User: An arginine sits beside a tyrosine in a helix near the end of my target, a NifB/NifX family molybdenum-iron cluster-binding protein from Methanomassiliicoccales. What would a nanobody need to bind this protein?

Target: MKICVSSTGETLESEVDDEFGMCEYFIVIDPNTMEYKALLNEASHSPTGTGAMAAQFVANLGVDVVLTGFVGPHAKRILKEAGIKIVEGVEGSVRSAIERYVKIIKQTSNS

Starting nanobody: QVQLQESGGGLVQPGGSLRLSCAASGTTYRLVYMGWYRQAPGKERELVASIFGTTLTKYAESVEGRFTISRDNVKNTLYLQMNSLKPEDTAMYYCRDEGTGSWGQGTQVTVSS

Predicted complex (target, then binder):
């Protein structure tokens, strides 16, 4: 499983960025190993289509889920069409967001 | 230390509805990963619902379809909408910050004719 987090910086101690398309970095991590890469979001400097460009970039990375504050409607469509899950309203450090996500999805039942 | 305070409990007839609230007191406090638990007399405390962010929710099977967990980021408040209440839902209800492990004080829900 690969998790993508919109991030204000290059490390797991960076904050989750509240804007998916305008974040500085995408943190892509395997939560089983905690091995990660910080990837520069080049779409953040685009004059137009920033969210759509960022979403296409992330979709090409083969991630399963995006953790972020907010995803605009164009980016959301692209991510959903690629089969990528979206969790919005995420705040705090990148590390804490990853740990909390892993904890809730490992709850074994809705009971 | 954060303090969590539940409200909205009470006495209601079977089939009725209640909305519980959980608020952090005193300071800016983010309710990013939260849960509602309940404890009936003589039973262990059990998870009812949990929420991470604003969109990722999980429910106990016994309440799915009847209860809805939600969160208001502006008011920094966690909610539990309880519909179609049954006598079996009678319990003390607690909110919990799943990140820190902190508990609220609880609010009583009693479903009785």
């Amino acid at each position: 499983m690969k998790i993508c987090v919109s991030s204000t910086g290059e490390t797991l101690e960076s904050e989750v960025d509240d804007e998916f398309g305008m974040c500085e970095y995408f943190i892509v991590i395997d939560p089983n190993t905690m091995e990660y890469k910080a990837l520069l979001n080049e779409a953040s400097h685009s004059p137009t289509g920033t969210g759509a460009m960022a979403a296409q970039f992330v979709a090409n990375l083969g991630v399963d889920v995006v953790l972020t504050g907010f995803v605009g409607p164009h980016a959301k469509r692209i991510l959903k069409e690629a089969g990528i899950k979206i969790v919005e309203g995420v705040e705090g450090s990148v590390r804490s967001a990853i740990e909390r996500y892993v904890k809730i999805i490992k709850q074994t039942s809705n009971s | 230390q954060v303090q969590l305070q539940e409200s909205g409990g009470g006495l209601v007839q079977p089939g009725g509805s209640l909305r519980l609230s959980c608020a952090a007191s005193g300071t800016t406090y983010r309710l990013v990963y939260m849960g509602w638990y309940r404890q009936a007399p003589g039973k262990e405390r059990e998870l009812v619902a949990s929420i991470f962010g604003t969109t990722l929710t999980k429910y106990a099977e016994s309440v799915e379809g009847r209860f809805t967990i939600s969160r208001d980021n502006v008011k920094n408040t966690l909610y539990l909408q309880m519909n179609s209440l049954k006598p079996e839902d009678t319990a003390m209800y607690y909110c919990r910050d799943e990140g820190t492990g902190s508990w609220g004080q609880g609010t009583q829900v009693t479903v009785s004719s």

Advisor: We can follow the nanobody's mutations step by step, numbering each chain sequentially rather than by an antibody scheme. All structures and binding effects here come from computational prediction, not laboratory measurement.

User: How would binding shift if the nanobody took on p.Gly53Lys and p.Thr55Asn?

Advisor: It would likely weaken. Neither the start nor this CDR2 variant has a reliable placement on the target, so the comparison is tentative.

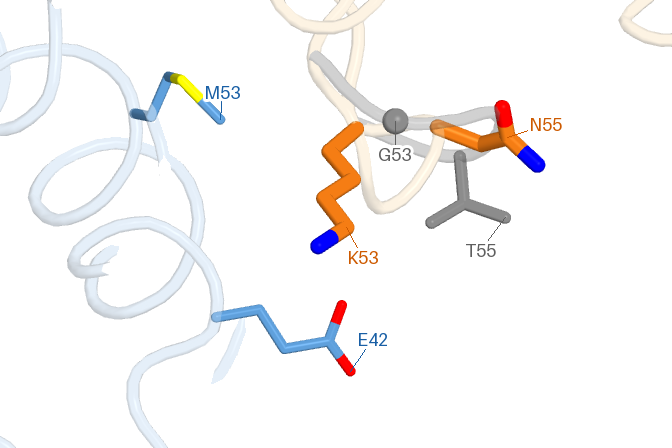
Close-up of p.Gly53Lys and p.Thr55Asn, old binder overlaid on the new pose, with old side chains gray, new ones orange and target residues Glu42 and Met53 blue. The close-ups each come from a single predicted structure, whose polar contacts are dashed; the discussion ignores those that don't recur across predictions.

User: Is p.Thr55Ile something I'd regret ordering, binding-wise?

Advisor: Probably; predicted binding gets worse. This CDR2 position loses its hydroxyl, but the docking remains too uncertain to tie that to a contact.

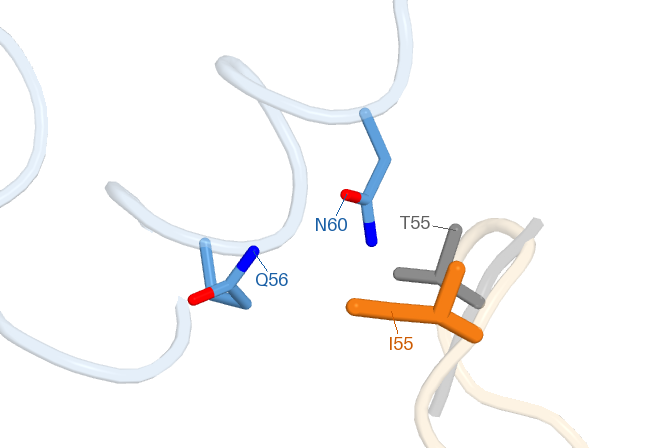
p.Thr55Ile with target Gln56 and Asn60, old binder overlaid on the new pose.

User: Predict the direction in which p.Phe52Val shifts affinity.

Advisor: Downward; affinity likely drops. Valine offers CDR2 less nonpolar surface than phenylalanine, though without a settled complex that explanation is a guess.

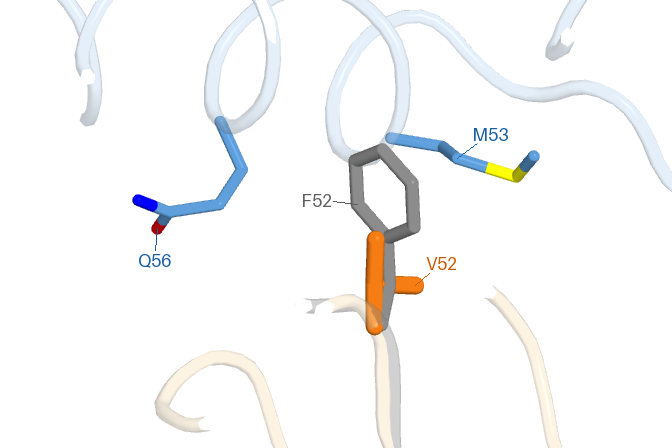
p.Phe52Val with target Met53 and Gln56, old binder overlaid on the new pose.

User: If the binder carried p.Tyr33Lys, p.Tyr59Phe and p.Gly99Arg, would binding get stronger?

Advisor: No, it is predicted to weaken. CDR1 and CDR3 gain positive charges and CDR2 loses a hydroxyl, with no trustworthy contacts to show which matters.

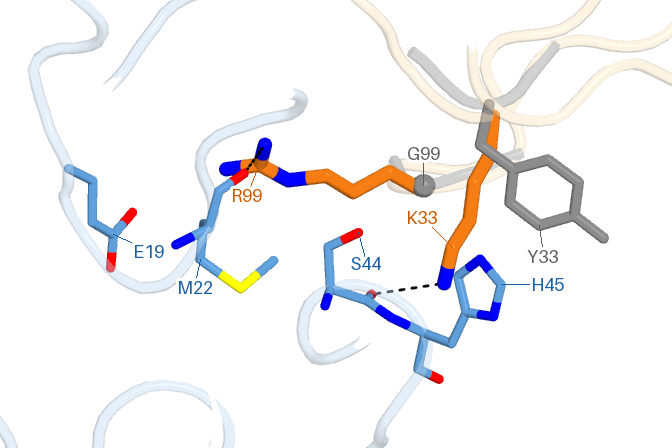
p.Tyr33Lys and p.Gly99Arg with target Glu19, Met22, Ser44 and His45, old binder overlaid on the new pose.

User: Does the p.Thr54His variant bind more tightly than the best design so far?

Advisor: No; modelled binding is weaker. With a polar ring at this CDR2 position, the nanobody's placement stays doubtful.

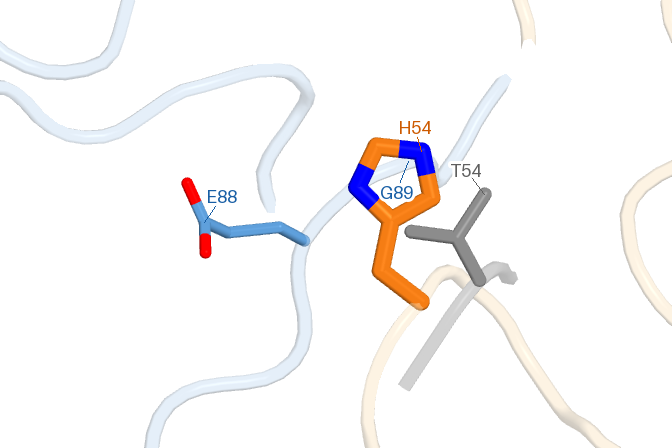
p.Thr54His with target Glu88 and Gly89.

User: How would binding shift with p.Tyr33Thr and p.Thr54Tyr?

Advisor: It would likely weaken. CDR1 loses an aromatic ring and CDR2 gains one, again with no dependable interface. The start remains the best design so far.

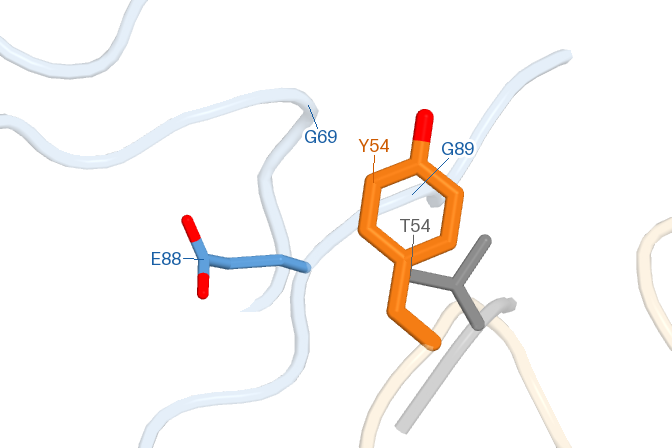
p.Thr54Tyr with target Gly69, Glu88 and Gly89.

User: Would I regret ordering p.Thr54Leu?

Advisor: No, it improves predicted binding, and a credible complex appears. Leu54 rests against the target's loop residue Gly89 and forms a backbone-to-backbone hydrogen bond with the target's strand residue Glu88. Glycine leaves its backbone exposed, and leucine plausibly covers it better than threonine does. This mutation carries forward.

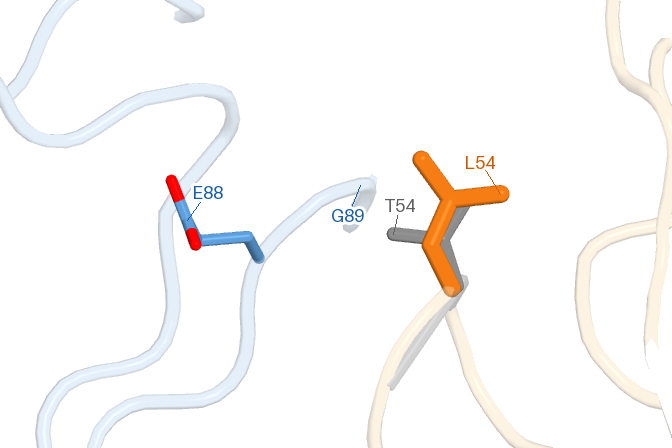
p.Thr54Leu with target Glu88 and Gly89.

User: Which way does p.Arg30Asn move affinity?

Advisor: Neither way; affinity is likely about unchanged. In CDR1, Arg30's salt bridge to the target's Glu91 becomes a hydrogen bond from Asn30, and both side chains lie against that glutamate. Framework Leu47 also loses touch with the target's Gln107. A neutral donor seems to serve about as well as a charge, and Arg30 stays.

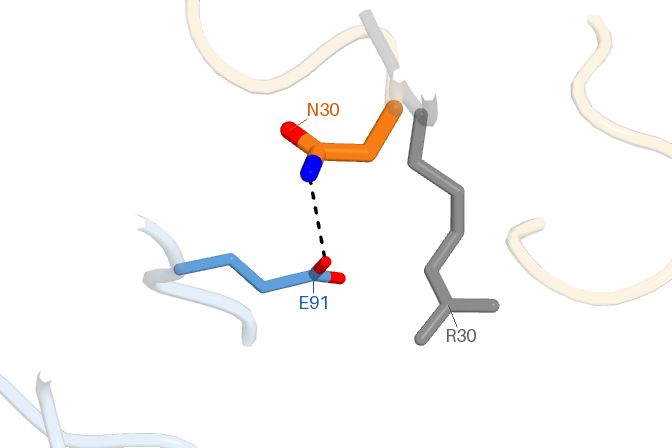
p.Arg30Asn with target Glu91.

User: Would p.Arg30Asn together with p.Ser50Asp and p.Gly99Asp make binding stronger?

Advisor: Yes, it is expected to get stronger, and all three carry forward. In CDR3, Gly99 only grazes the target's helical Arg100, whereas Asp99 forms a salt bridge with it. In CDR2, Asp50 keeps serine's hydrogen bond to the target's Gln107 and adds contact with its Ile104. Asn30 again hydrogen-bonds to Glu91, while the binder's Tyr33 and Leu47 let go of Gln107. The new charge pair is a plausible cause, but it isn't tested alone.

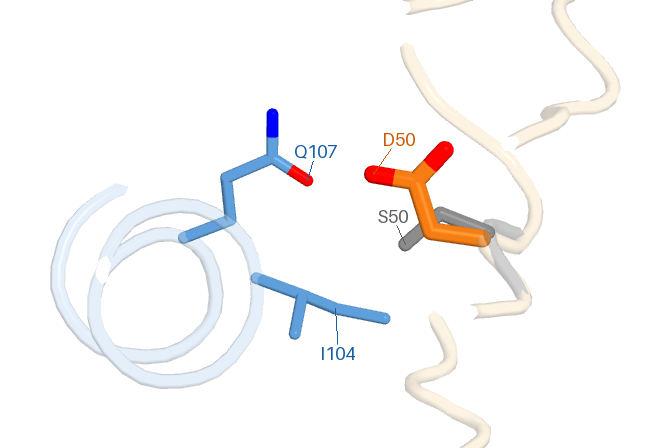
p.Ser50Asp with target Ile104 and Gln107.

User: Does a variant with p.Asn30Gln, p.Ile51Thr and p.Leu54Asp bind more tightly than the best design so far?

Advisor: No; predicted binding is far weaker, and the placement becomes unreliable. Beforehand, Asn30 bonds to the target's Glu91, CDR2's Ile51 brushes its Ile104, and Leu54 covers its Gly89. An aspartate near the target's acidic Glu88 may be repelled, though any of the three could contribute.

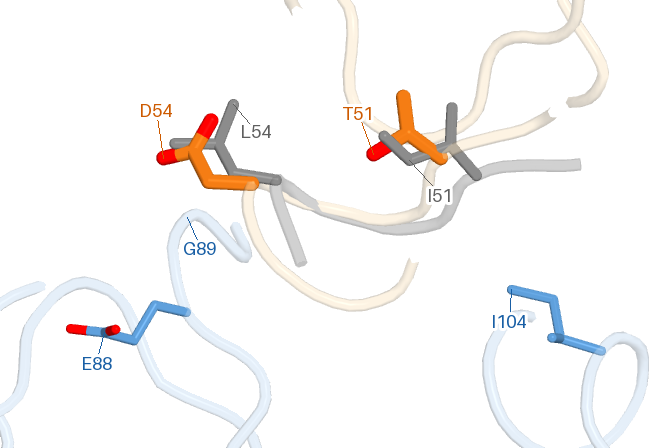
p.Leu54Asp and p.Ile51Thr with target Glu88, Gly89 and Ile104.

User: What happens to binding with p.Leu54Asn and p.Asp99Gln?

Advisor: It would likely weaken sharply, leaving no convincing complex. The pair removes both the leucine over the target's Gly89 and the charge that meets its Arg100. Neutral amides presumably can't replace one or both.

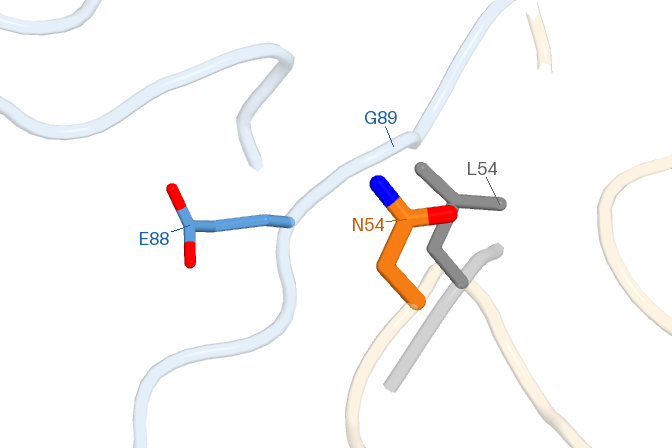
p.Leu54Asn with target Glu88 and Gly89.

User: Are p.Tyr33Leu and p.Phe52His mutations I'd regret?

Advisor: Probably; predicted binding gets much worse, and the docking turns uncertain. Tyr33 lies against the target's helical Arg100, Lys103 and Ile104. Phe52 nestles among the target's Val87, Val90, Ala97, Arg100, Tyr101 and Ile104. Histidine may be too polar for that largely greasy pocket, but losing the tyrosine could matter too.

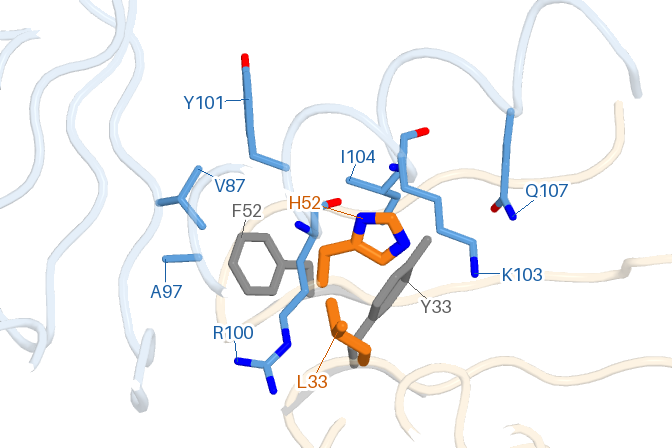
p.Phe52His and p.Tyr33Leu, laid onto the earlier pose, with target Val87, Ala97, Arg100, Tyr101, Lys103, Ile104 and Gln107.

User: Predict how p.Tyr29Lys and p.Asp50Ser shift affinity.

Advisor: Upward; affinity likely rises, and both carry forward. Position 29 in CDR1 has no lasting target contact as either residue. The restored Ser50, like aspartate, touches the target's Ile104 and hydrogen-bonds to its Gln107. These contacts don't explain the gain, but they suggest position 50 needs no charge.

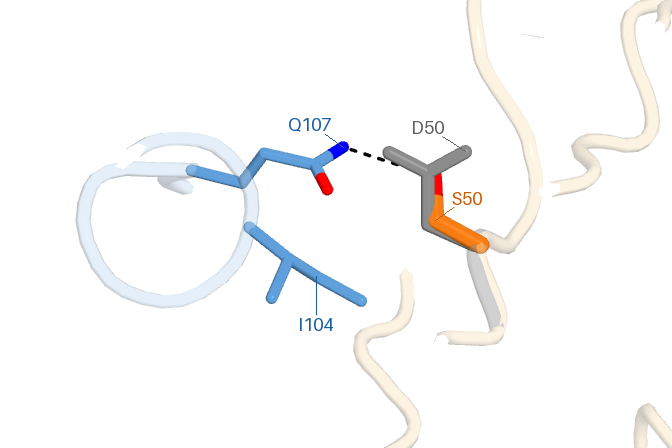
p.Asp50Ser with target Ile104 and Gln107.

User: If the binder carried p.Ser50Ala, p.Gly53Ala and p.Leu54Tyr, would binding strengthen?

Advisor: No, it is predicted to weaken greatly, with no secure placement. Alanine lacks the hydroxyl that Ser50 offers the target's Gln107. Gly53 skims the target's Glu88, Gly89 and Val90, so extra bulk there or in place of Leu54 might crowd that stretch. The effects can't be separated.

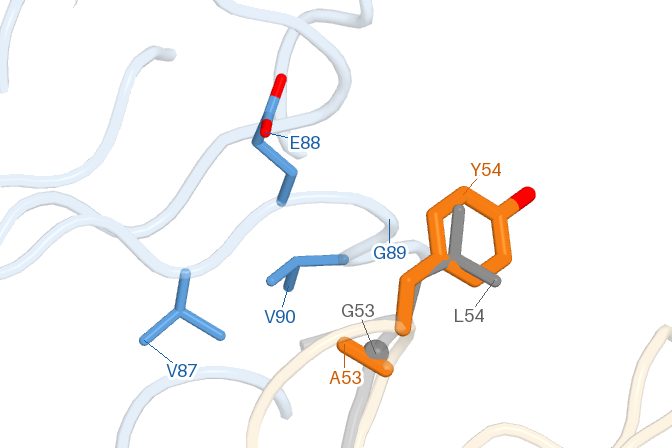
p.Leu54Tyr and p.Gly53Ala with target Val87, Glu88, Gly89 and Val90.

User: Do p.Phe52Trp and p.Lys58Phe give tighter binding than the best design so far?

Advisor: No; modelled binding is far weaker, and the complex becomes doubtful. Tryptophan may be too large for the pocket Phe52 fills. CDR2's Lys58 lies along the target's Ile104 and Ile105, and a rigid ring might fit there less well than its flexible chain.

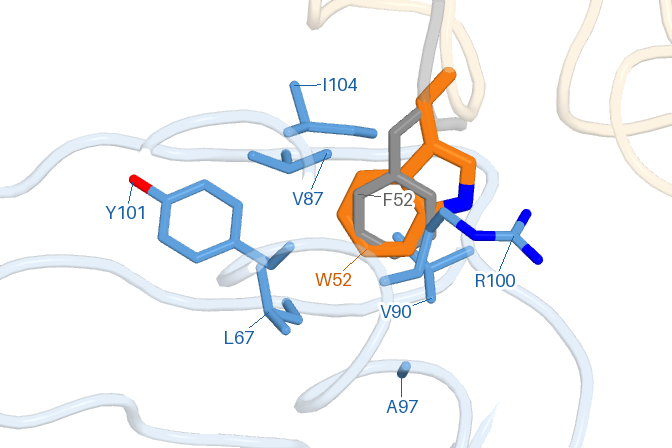
p.Phe52Trp with target Leu67, Val87, Val90, Ala97, Arg100, Tyr101 and Ile104.

User: How would binding respond to p.Ser50Asn and p.Asp99Asn?

Advisor: It would likely fall steeply, with the pose no longer dependable. Asn99 keeps aspartate's shape but lacks the charge for the target's Arg100. Since the similarly sized aspartate fits at position 50 beside the target's Ile104 and Gln107, the lost salt bridge is the likelier cause, though unproven.

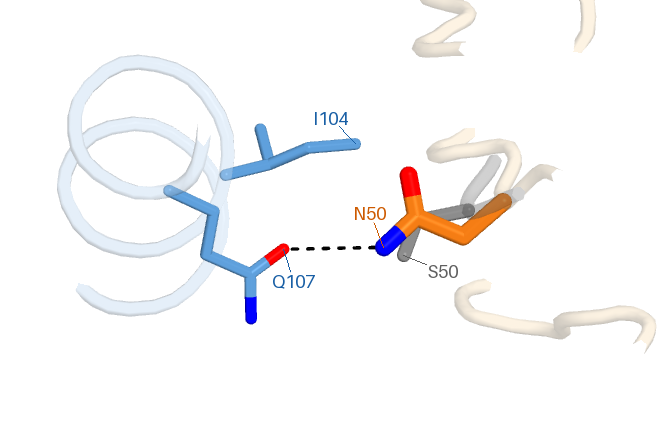
p.Ser50Asn with target Ile104 and Gln107.

User: Would I regret p.Ile51Leu with p.Tyr59Trp?

Advisor: Probably; predicted binding gets much worse. Residue 51 only brushes the target's Ile104 either way, and Trp59 loses Tyr59's faint contact with the target's Ser109. Such small changes don't explain the drop; these residues may help hold CDR2 in shape.

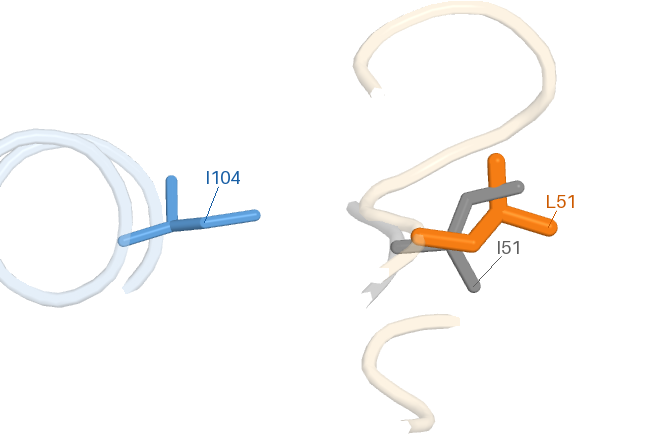
p.Ile51Leu with target Ile104.

User: In which direction does p.Tyr33Lys alone shift affinity?

Advisor: Downward; affinity likely drops a long way, and no reliable pose remains. Tyr33's ring lies against the target's Arg100, Lys103 and Ile104. Lysine gives up that flat surface and brings a positive charge toward two others, which probably explains the loss.

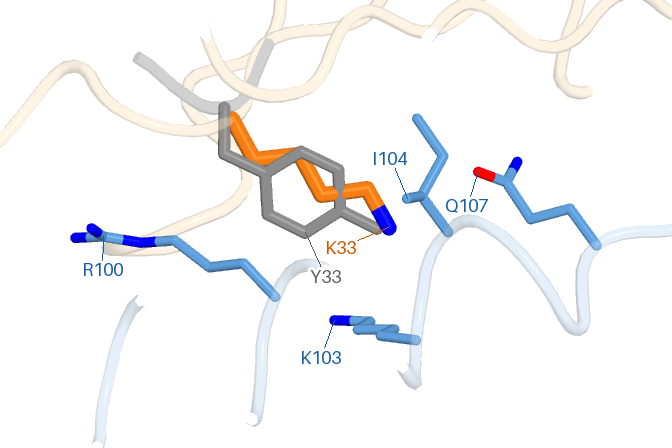
p.Tyr33Lys, laid onto the earlier pose, with target Arg100, Lys103, Ile104 and Gln107.

User: Would binding get stronger with p.Val32Ile, p.Tyr33Phe and p.Gly53Ser?

Advisor: No, it is expected to weaken greatly. Phe33 keeps tyrosine's contacts, while CDR1's residue 32 stays on the target's Arg100 but trades Glu91 for Val90. Ser53 gains a hydrogen bond to the target's Glu88 backbone as Leu54 loses its own. Asn30 no longer nestles against the target's Glu91, nor Phe52 against its Ala97. The target's Lys103 gains a salt bridge with the binder's Glu98 but also comes near the binder's like-charged Arg96. The added bulk may unseat the loops, though no mutation is isolated.

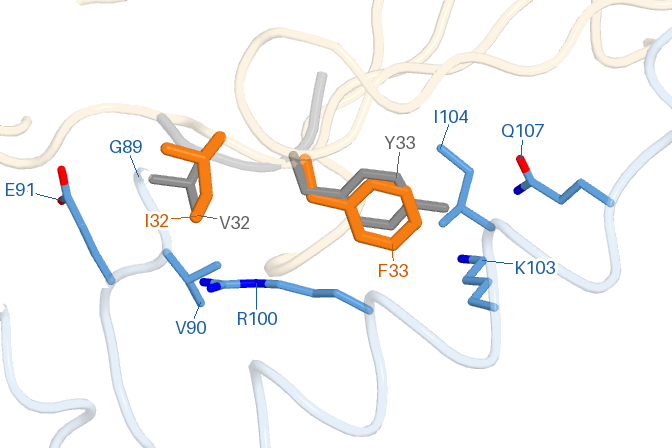
p.Tyr33Phe and p.Val32Ile with target Gly89, Val90, Glu91, Arg100, Lys103, Ile104 and Gln107.

User: Which design is best overall?

Advisor: The one carrying p.Tyr29Lys, p.Arg30Asn, p.Thr54Leu and p.Gly99Asp. It has a confidently modelled interface and is predicted to bind far better than the start.

Final nanobody: QVQLQESGGGLVQPGGSLRLSCAASGTTKNLVYMGWYRQAPGKERELVASIFGLTLTKYAESVEGRFTISRDNVKNTLYLQMNSLKPEDTAMYYCRDEDTGSWGQGTQVTVSS

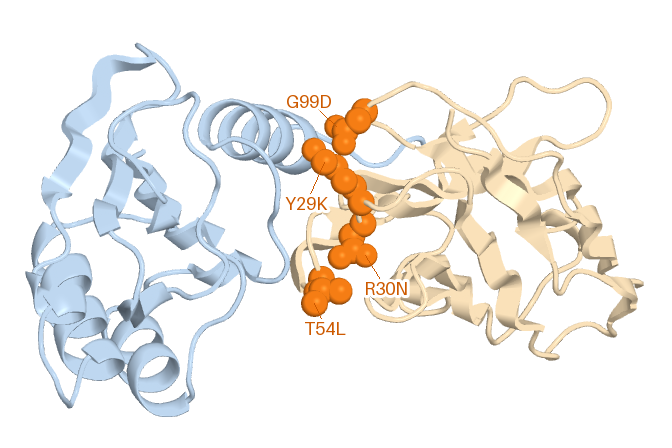
The whole final complex, target pale blue and binder pale orange, with side chains that differ from the start as orange spheres.

User: What does this target want from a binder?

Advisor: The predictions favor a nonpolar core led by CDR2. Phe52 fills the pocket between the target's Val87 and Val90 and its helix, with Leu56 against the target's Val87, Tyr101 and Ile104, and Lys58 along its Ile104 and Ile105. Leucine at 54 covers the target's Gly89, while Leu54 and Thr55 hydrogen-bond to its Glu88 backbone.

Around the target's Arg100, they favor an acid at binder position 99, an aromatic ring at 33 and valine at 32. At the edges, a hydrogen-bond donor at 30 suits the target's Glu91, and a small polar residue at 50 suits its Gln107. Framework Leu47 also touches Gln107, and framework Glu61 makes a backbone hydrogen bond with the target's Ser109.

They disfavor lysine at 33, valine at 52 and histidine at 54, the last two judged from uncertain poses. On evidence from combined mutations only, they also argue against other rings at 52, other polar or aromatic residues at 54, enlarging Gly53 and neutralizing Asp99.